Researcher: The target is ribosome maturation factor RimM from Sphaerobacter.

Target sequence: MSINGEQIRPGMEVVGADRVTVGRVERVGEDAFLIRRDLEPPRVLPFTAVREVANGVVTLMLKAREVSNSSPPTTDLYAPFREIMPTPGMAVEGSDRETIGQVAAVEGDRFILNRPGKLDVYVPFDLINDILGDRLILDVPSTQIDRMDFPVV

Starting minibinder: MTRYEQKIDAFLEYLRWLMRQFGLEPPEDDEELAEAAAKAFSGFMSEEERRGFASAIAYLRRKKR

The two are predicted to dock like this:
Amino acid sequence: MSINGEQIRPGMEVVGADRVTVGRVERVGEDAFLIRRDLEPPRVLPFTAVREVANGVVTLMLKAREVSNSSPPTTDLYAPFREIMPTPGMAVEGSDRETIGQVAAVEGDRFILNRPGKLDVYVPFDLINDILGDRLILDVPSTQIDRMDFPVV
Amino acid sequence: MTRYEQKIDAFLEYLRWLMRQFGLEPPEDDEELAEAAAKAFSGFMSEEERRGFASAIAYLRRKKR
Repeated sequence: MSINGEQIRPGMEVVGADRVTVGRVERVGEDAFLIRRDLEPPRVLPFTAVREVANGVVTLMLKAREVSNSSPPTTDLYAPFREIMPTPGMAVEGSDRETIGQVAAVEGDRFILNRPGKLDVYVPFDLINDILGDRLILDVPSTQIDRMDFPVV
Repeated sequence: MTRYEQKIDAFLEYLRWLMRQFGLEPPEDDEELAEAAAKAFSGFMSEEERRGFASAIAYLRRKKR
């Protein structure tokens, strides 16, 4: 039997194949759903992992303990993503580790660099050397930024 | 290869693993992979995260060309 997302709704209890409680459905996407769990990180599971939906209960094909092995927690899902995405407020440093300014916004594969007393410019992700927490390190020295002729916003 | 490019590669391998957990065959192409993952998981992302995925796709598309 094929289960689609129309049968799974927020608030439904989720149990494993062993009838052990896994958690509750928090959100439902196109091909998967998010389970909020009481004492464990939330998990994302595909609709294909569902054996049955009955009486407000989603029964999985997996045992409850197997859920943690089959899907990373939601925070882990986004953690690698945060390591690659500029976000507004990040300090921007040159390859020389000198502060240049901060990320004002992101548009496509470019971010907007704000610097005191200068016009905002678009900087391509190609120039990113690394993102370390709240700092974005460029692959060019701070002294070279004005020579790069970045487009003005 | 920059540390950023290494992190991008690690993220793409993570997406392939995640798609397989959902019974989905991950595309071979990196751009197609990111697009497929964004479609499959968009409902679990904040608006900020969805915009970030779009940025990652734009980056991969440009690198491809």

Modeller: Every structure and binding outcome here comes from computation, with nothing measured.

Researcher: What does Tyr4→Arg do in the binder's first helix?

Modeller: It is predicted to impair binding severely. Tyr4 lies against the target's Ile84, Ile128, Asn129 and Ile131 and hydrogen-bonds to the Ile84 backbone. With arginine, the binder has no reliable placement. A charged group probably suits those isoleucines poorly.

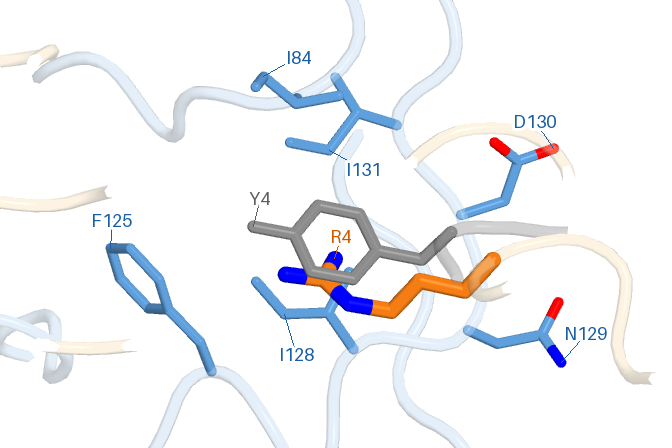
Tyr4→Arg overlaid on the earlier pose near Ile84, Ile128 and Ile131, with the old side chain gray, the new orange and target residues blue. Here and below, any dashes link polar atoms that lie close in one sampled model; the text follows the consensus of the predictions, so the two can differ.

Researcher: And Ser55→Leu/Ala58→Leu, in the third helix?

Modeller: Predicted binding is impaired. Ser55 touches the target's Met85 and Phe125 and hydrogen-bonds to the Gly108 backbone, while Ala58 meets Gly108 and Asp109. Leu55 only grazes Gly108, and Leu58 has no lasting contact. The lost hydroxyl or the added bulk could be responsible.

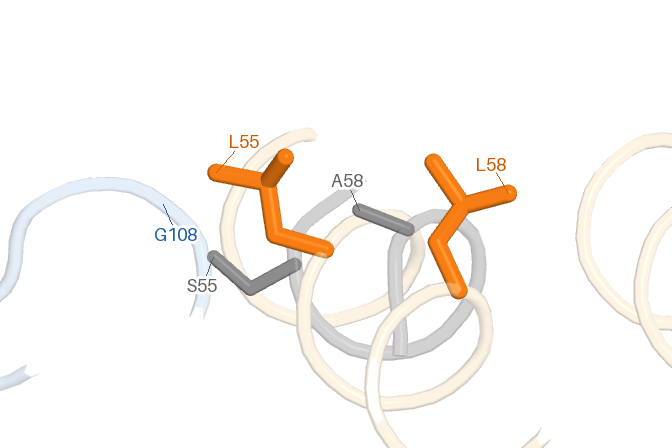
Ser55→Leu/Ala58→Leu beside the target's Gly108, with the old binder overlaid on the new pose.

Researcher: What about Ile8→Val/Glu49→Gln, in the first and third helices?

Modeller: This pair is predicted to improve binding. Val8 keeps the contact with the target's Ile84, while Gln49 retains Tyr78 but loses Phe81. The binder's Gly43 and Phe44 also gain contacts with Arg36. Removing a charge beside aromatic rings may help, though neither swap is isolated. This design becomes the template, the best so far and the base for further swaps.

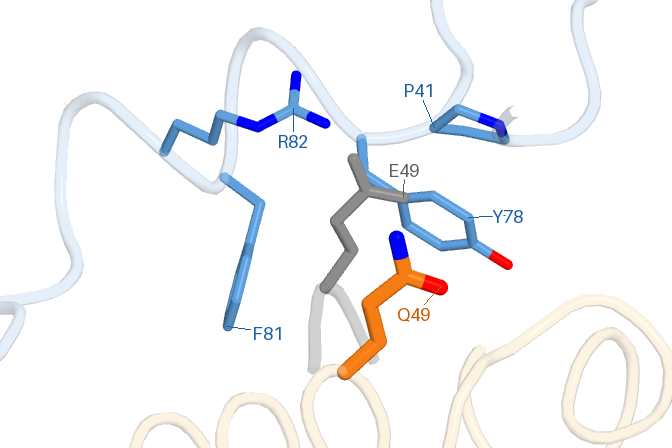
Glu49→Gln with the target's Tyr78, Phe81 and Arg82.

Researcher: How does Gly43→Ala fare in the second helix?

Modeller: Predicted binding is essentially unchanged. The Gly43 backbone hydrogen-bonds to the target's Arg36, whereas alanine makes no persistent contact, so that bond seems dispensable. The template stays.

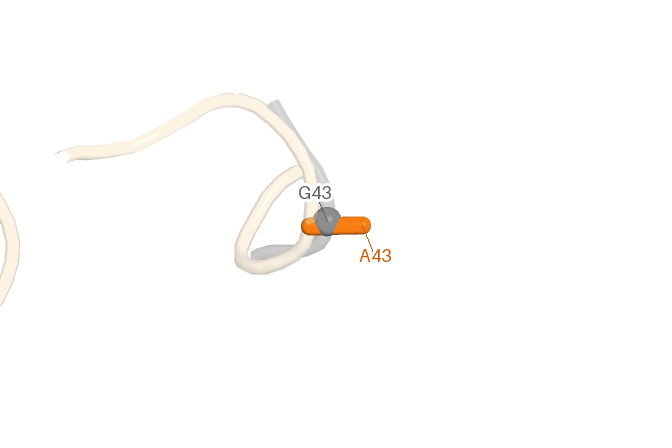
Gly43→Ala, with no target residue near enough to draw.

Researcher: What happens with Tyr59→Leu, in the third helix?

Modeller: The swap is predicted to impair binding. Tyr59 rests against the target's Phe125 and Asp126, but leucine loses Phe125 and only brushes Asp109 and Asp126. The binder's Phe44 also loses contacts with Arg36 and Tyr78. A broad ring probably reaches Phe125 better than a short, branched side chain.

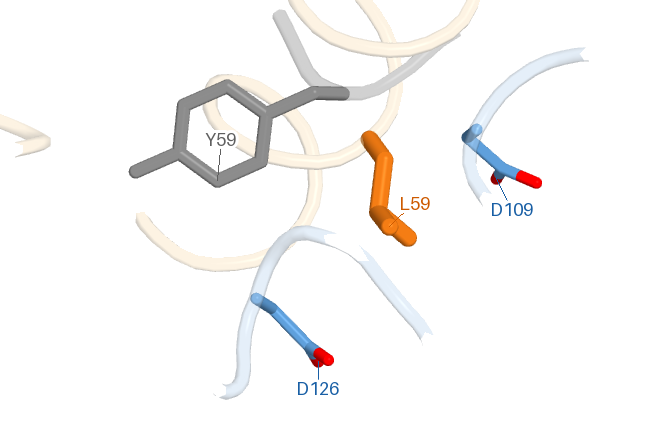
Tyr59→Leu near the target's Asp109 and Asp126, with the old binder overlaid on the new pose.

Researcher: And Arg20→His/Phe44→Glu, in the first and second helices?

Modeller: Together they leave predicted binding about level. His20 hydrogen-bonds to the target's Glu30, where Arg20 had no regular partner. Glu44 keeps Phe44's contacts with Leu34 and Pro42 and forms a salt bridge with Arg36, but loses the backbone bond to Tyr78 and sits near the like-charged Glu26. Gains and losses may cancel, and neither swap is kept.

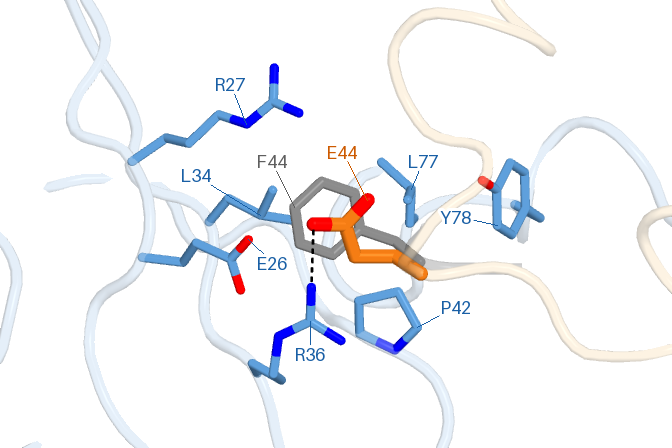
Phe44→Glu among the target's Glu26, Leu34, Arg36 and Pro42.

Researcher: What comes of Tyr4→Trp/Phe11→Tyr, both in the first helix?

Modeller: They are predicted to impair binding. Trp4 keeps tyrosine's hydrogen bonds and adds the target's Phe125, and Tyr11 meets Pro80, Phe81 and Ile84 just as Phe11 does. The binder's Tyr14 loses its bond to the Leu77 backbone. A hydroxyl may be unwelcome in the nonpolar patch around position 11, but the contacts don't settle the cause.

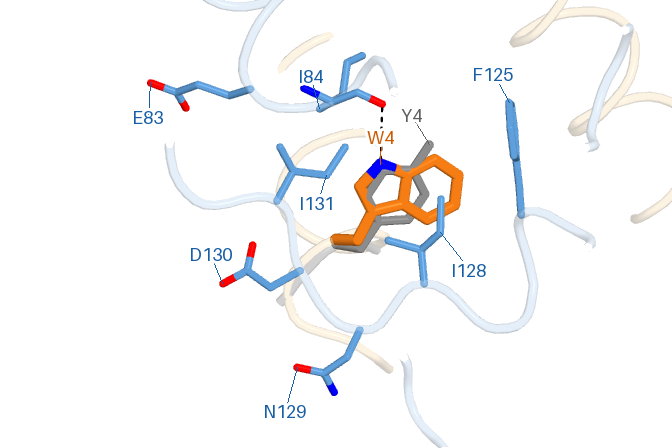
Tyr4→Trp with the target's Ile84, Phe125, Ile128 and Ile131.

Researcher: What about Met45→Lys, in the loop after the second helix?

Modeller: The prediction is a large impairment of binding. Met45 leans on the target's Tyr78, a contact lysine fails to hold. The binder settles differently, and its Leu18 loses Leu77. Methionine's uncharged chain may help seat this loop.

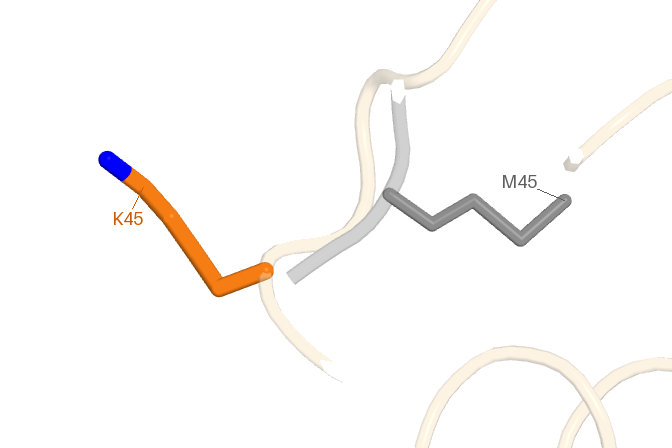
Met45→Lys, with the old binder overlaid on the new pose and no target residue near enough to draw.

Researcher: And Phe44→Lys/Ala56→Ser, in the second and third helices?

Modeller: This design is predicted to impair binding sharply. Phe44 touches the target's Glu26, Leu34, Arg36 and Pro42, while Lys44 merely skims Arg36, which may repel it. Position 56 trades faint contacts with Phe81 and Met85 for one with Ile84. More contacts vanish at 44, but serine could share the blame.

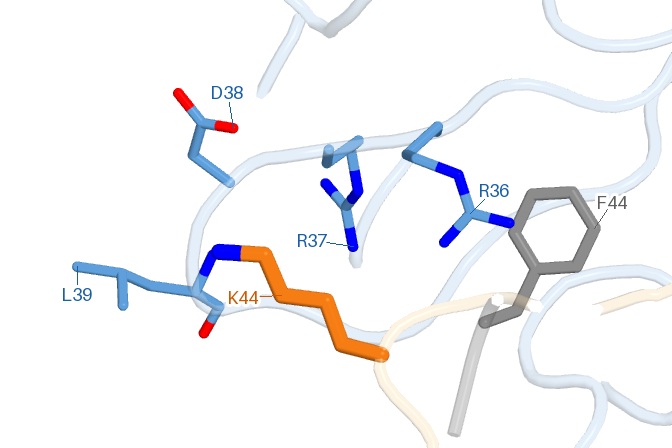
Phe44→Lys near the target's Arg36 and Leu39, with the old binder overlaid on the new pose.

Researcher: How does Tyr4→His compare?

Modeller: Histidine is predicted to impair binding greatly, although it keeps tyrosine's hydrogen bonds and target neighbours. Elsewhere, the binder's Gly43 loses Arg36 and Ala58 loses Asp109. The contacts hardly explain so large a drop; perhaps a smaller, more polar ring covers the isoleucines less well.

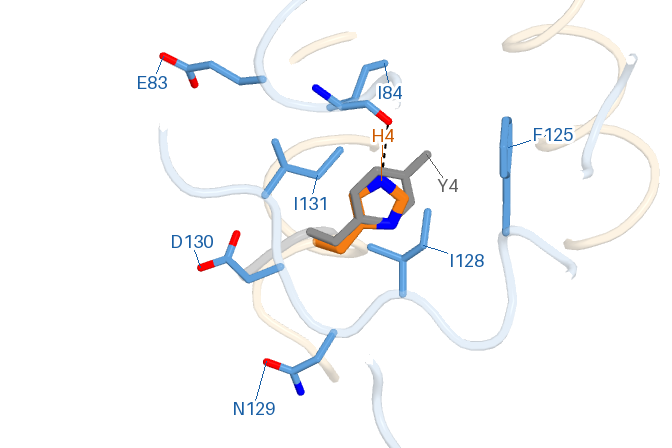
Tyr4→His beside the target's Ile84, Ile128, Asn129 and Ile131.

Researcher: What does Phe44→Val/Tyr59→Leu do?

Modeller: Predicted binding is heavily impaired. Val44 keeps most of Phe44's contacts but misses the target's Arg36, and Leu59 touches Asp126 without reaching Phe125. The binder's Met45 also loses Tyr78. Leu59 alone costs less than this pair, which suggests that valine adds to the damage.

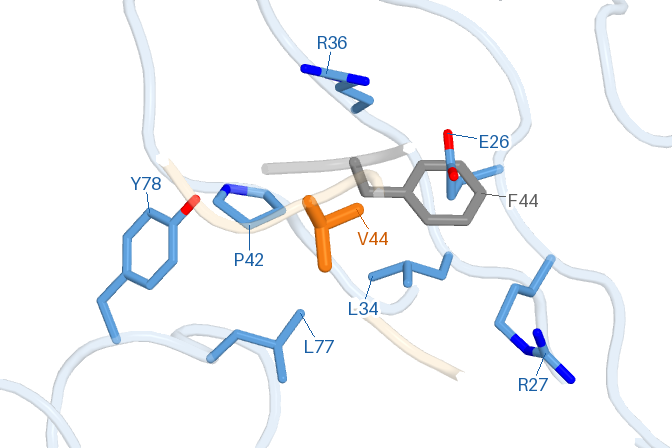
Phe44→Val with the target's Glu26, Leu34, Arg36 and Pro42.

Researcher: And Tyr4→Trp/Gln49→Met?

Modeller: The combination is predicted to improve binding and becomes the template. Trp4 retains tyrosine's contacts and extends to the target's Phe125. Met49 lies against both Tyr78 and Phe81, where glutamine reaches only Tyr78. Both plausibly bury more nonpolar surface, but Trp4 also appears in the weaker design with Tyr11, so it cannot take the credit alone.

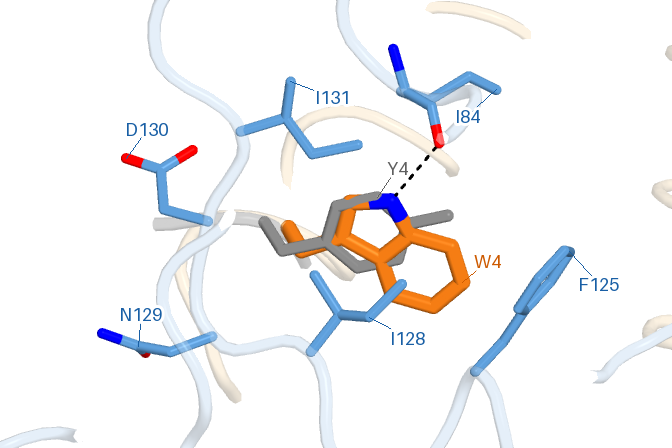
Tyr4→Trp among the target's Ile84, Phe125, Ile128 and Ile131.

Researcher: What about Ala56→Leu, in the third helix?

Modeller: It is predicted to improve binding, and it joins the template. Alanine just grazes the target's Met85, and leucine lightly touches both Met85 and Phe81. Such faint contacts explain little. Leucine may fill space at the edge of this hydrophobic patch or steady the binder itself.

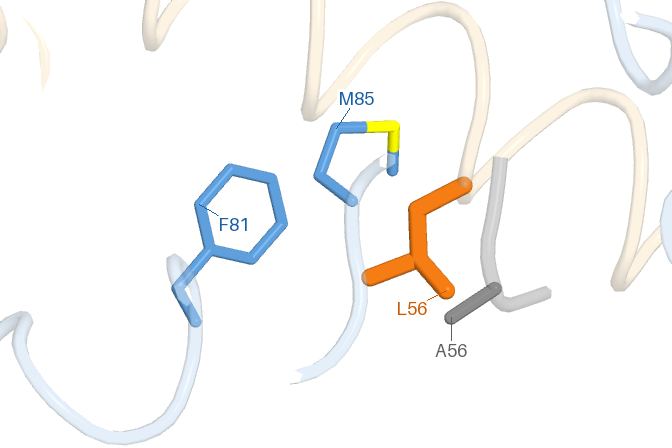
Ala56→Leu beside the target's Phe81 and Met85.

Researcher: How about Gln21→Glu/Lys39→Glu?

Modeller: There is no appreciable change in predicted binding, so the template stands. Gln21, in the first helix, only brushes the target's Arg27, and neither Lys39 nor either glutamate holds a contact. The binder repositions and its Trp17 loses Val44, apparently at little cost.

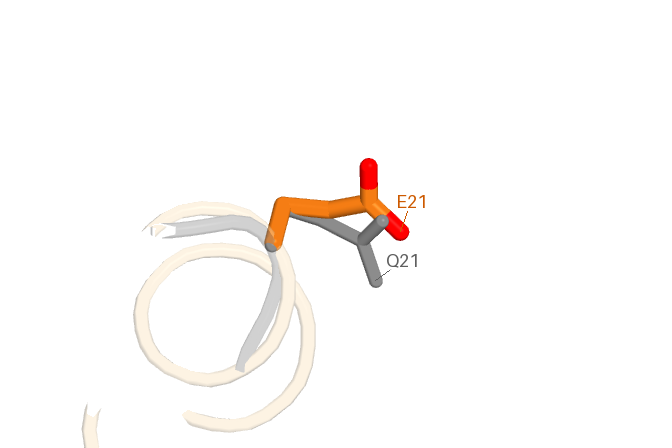
Gln21→Glu, with the old binder overlaid on the new pose and no target residue near enough to draw.

Researcher: What happens with Trp4→Lys/Phe22→Met, both in the first helix?

Modeller: They are predicted to impair binding markedly. Lys4 keeps the target's Ile128 and the backbone bond to Asn129, but gives up Ile84, Phe125 and Ile131. Met22 loses Phe22's marginal contact with Val44. Lysine is the likelier cause, given the other swaps at position 4, though it isn't isolated.

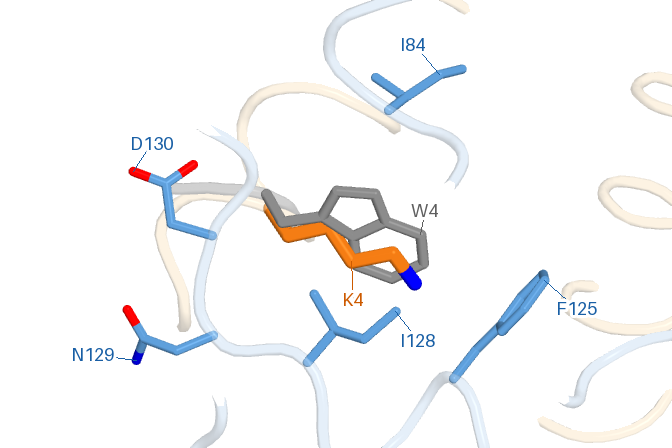
Trp4→Lys near the target's Ile84, Phe125 and Ile128, with the old binder overlaid on the new pose.

Researcher: And Trp4→Arg?

Modeller: Arginine is predicted to impair binding here too. It preserves both hydrogen bonds and touches the target's Phe125 and Ile128, but no longer nestles against Ile84 or Ile131. The binder's Met49 also loses Phe81, and Ser55 loses Met85. Hydrogen bonds apparently cannot replace a large ring's coverage.

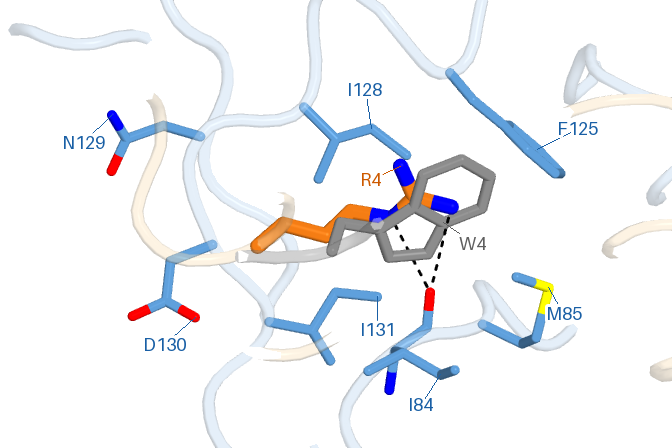
Trp4→Arg with the target's Ile84, Phe125, Ile128 and Ile131.

Researcher: Which design is best overall?

Modeller: The one carrying Tyr4→Trp/Ile8→Val/Glu49→Met/Ala56→Leu. It is predicted to improve binding greatly over the start, with a confidently modelled interface.

Final sequence: MTRWEQKVDAFLEYLRWLMRQFGLEPPEDDEELAEAAAKAFSGFMSEEMRRGFASLIAYLRRKKR

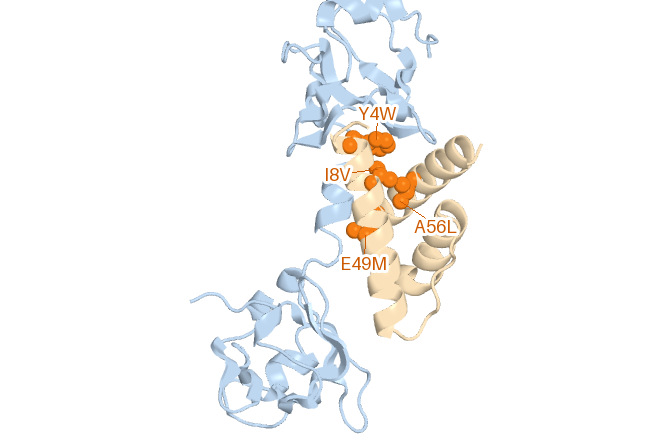
The whole final complex, with the target pale blue, the binder pale orange and side chains that differ from the start as orange spheres.

Researcher: What does this target want from a binder?

Modeller: The predictions favor a large aromatic ring at binder position 4, against the target's Ile84, Phe125, Ile128 and Ile131. They favor nonpolar side chains along Tyr78, Pro80, Phe81 and Ile84, supplied by Val8, Phe11, Met49 and Phe53, with Leu56 at the edge. Small residues at 55 and 58 appear to suit Gly108, where Ser55 makes a hydrogen bond, and Tyr59 covers Phe125.

Salt bridges border this core, from the binder's Lys7 to Asp130, Arg62 to Asp109 and Asp126, and Lys63 to Asp126, though no swap tests them.

The predictions argue against arginine or histidine at 4, lysine at 45 and leucine at 59. On evidence from paired swaps only, they also disfavor lysine at 4, tyrosine at 11, lysine or valine at 44, and leucines at 55 and 58 together.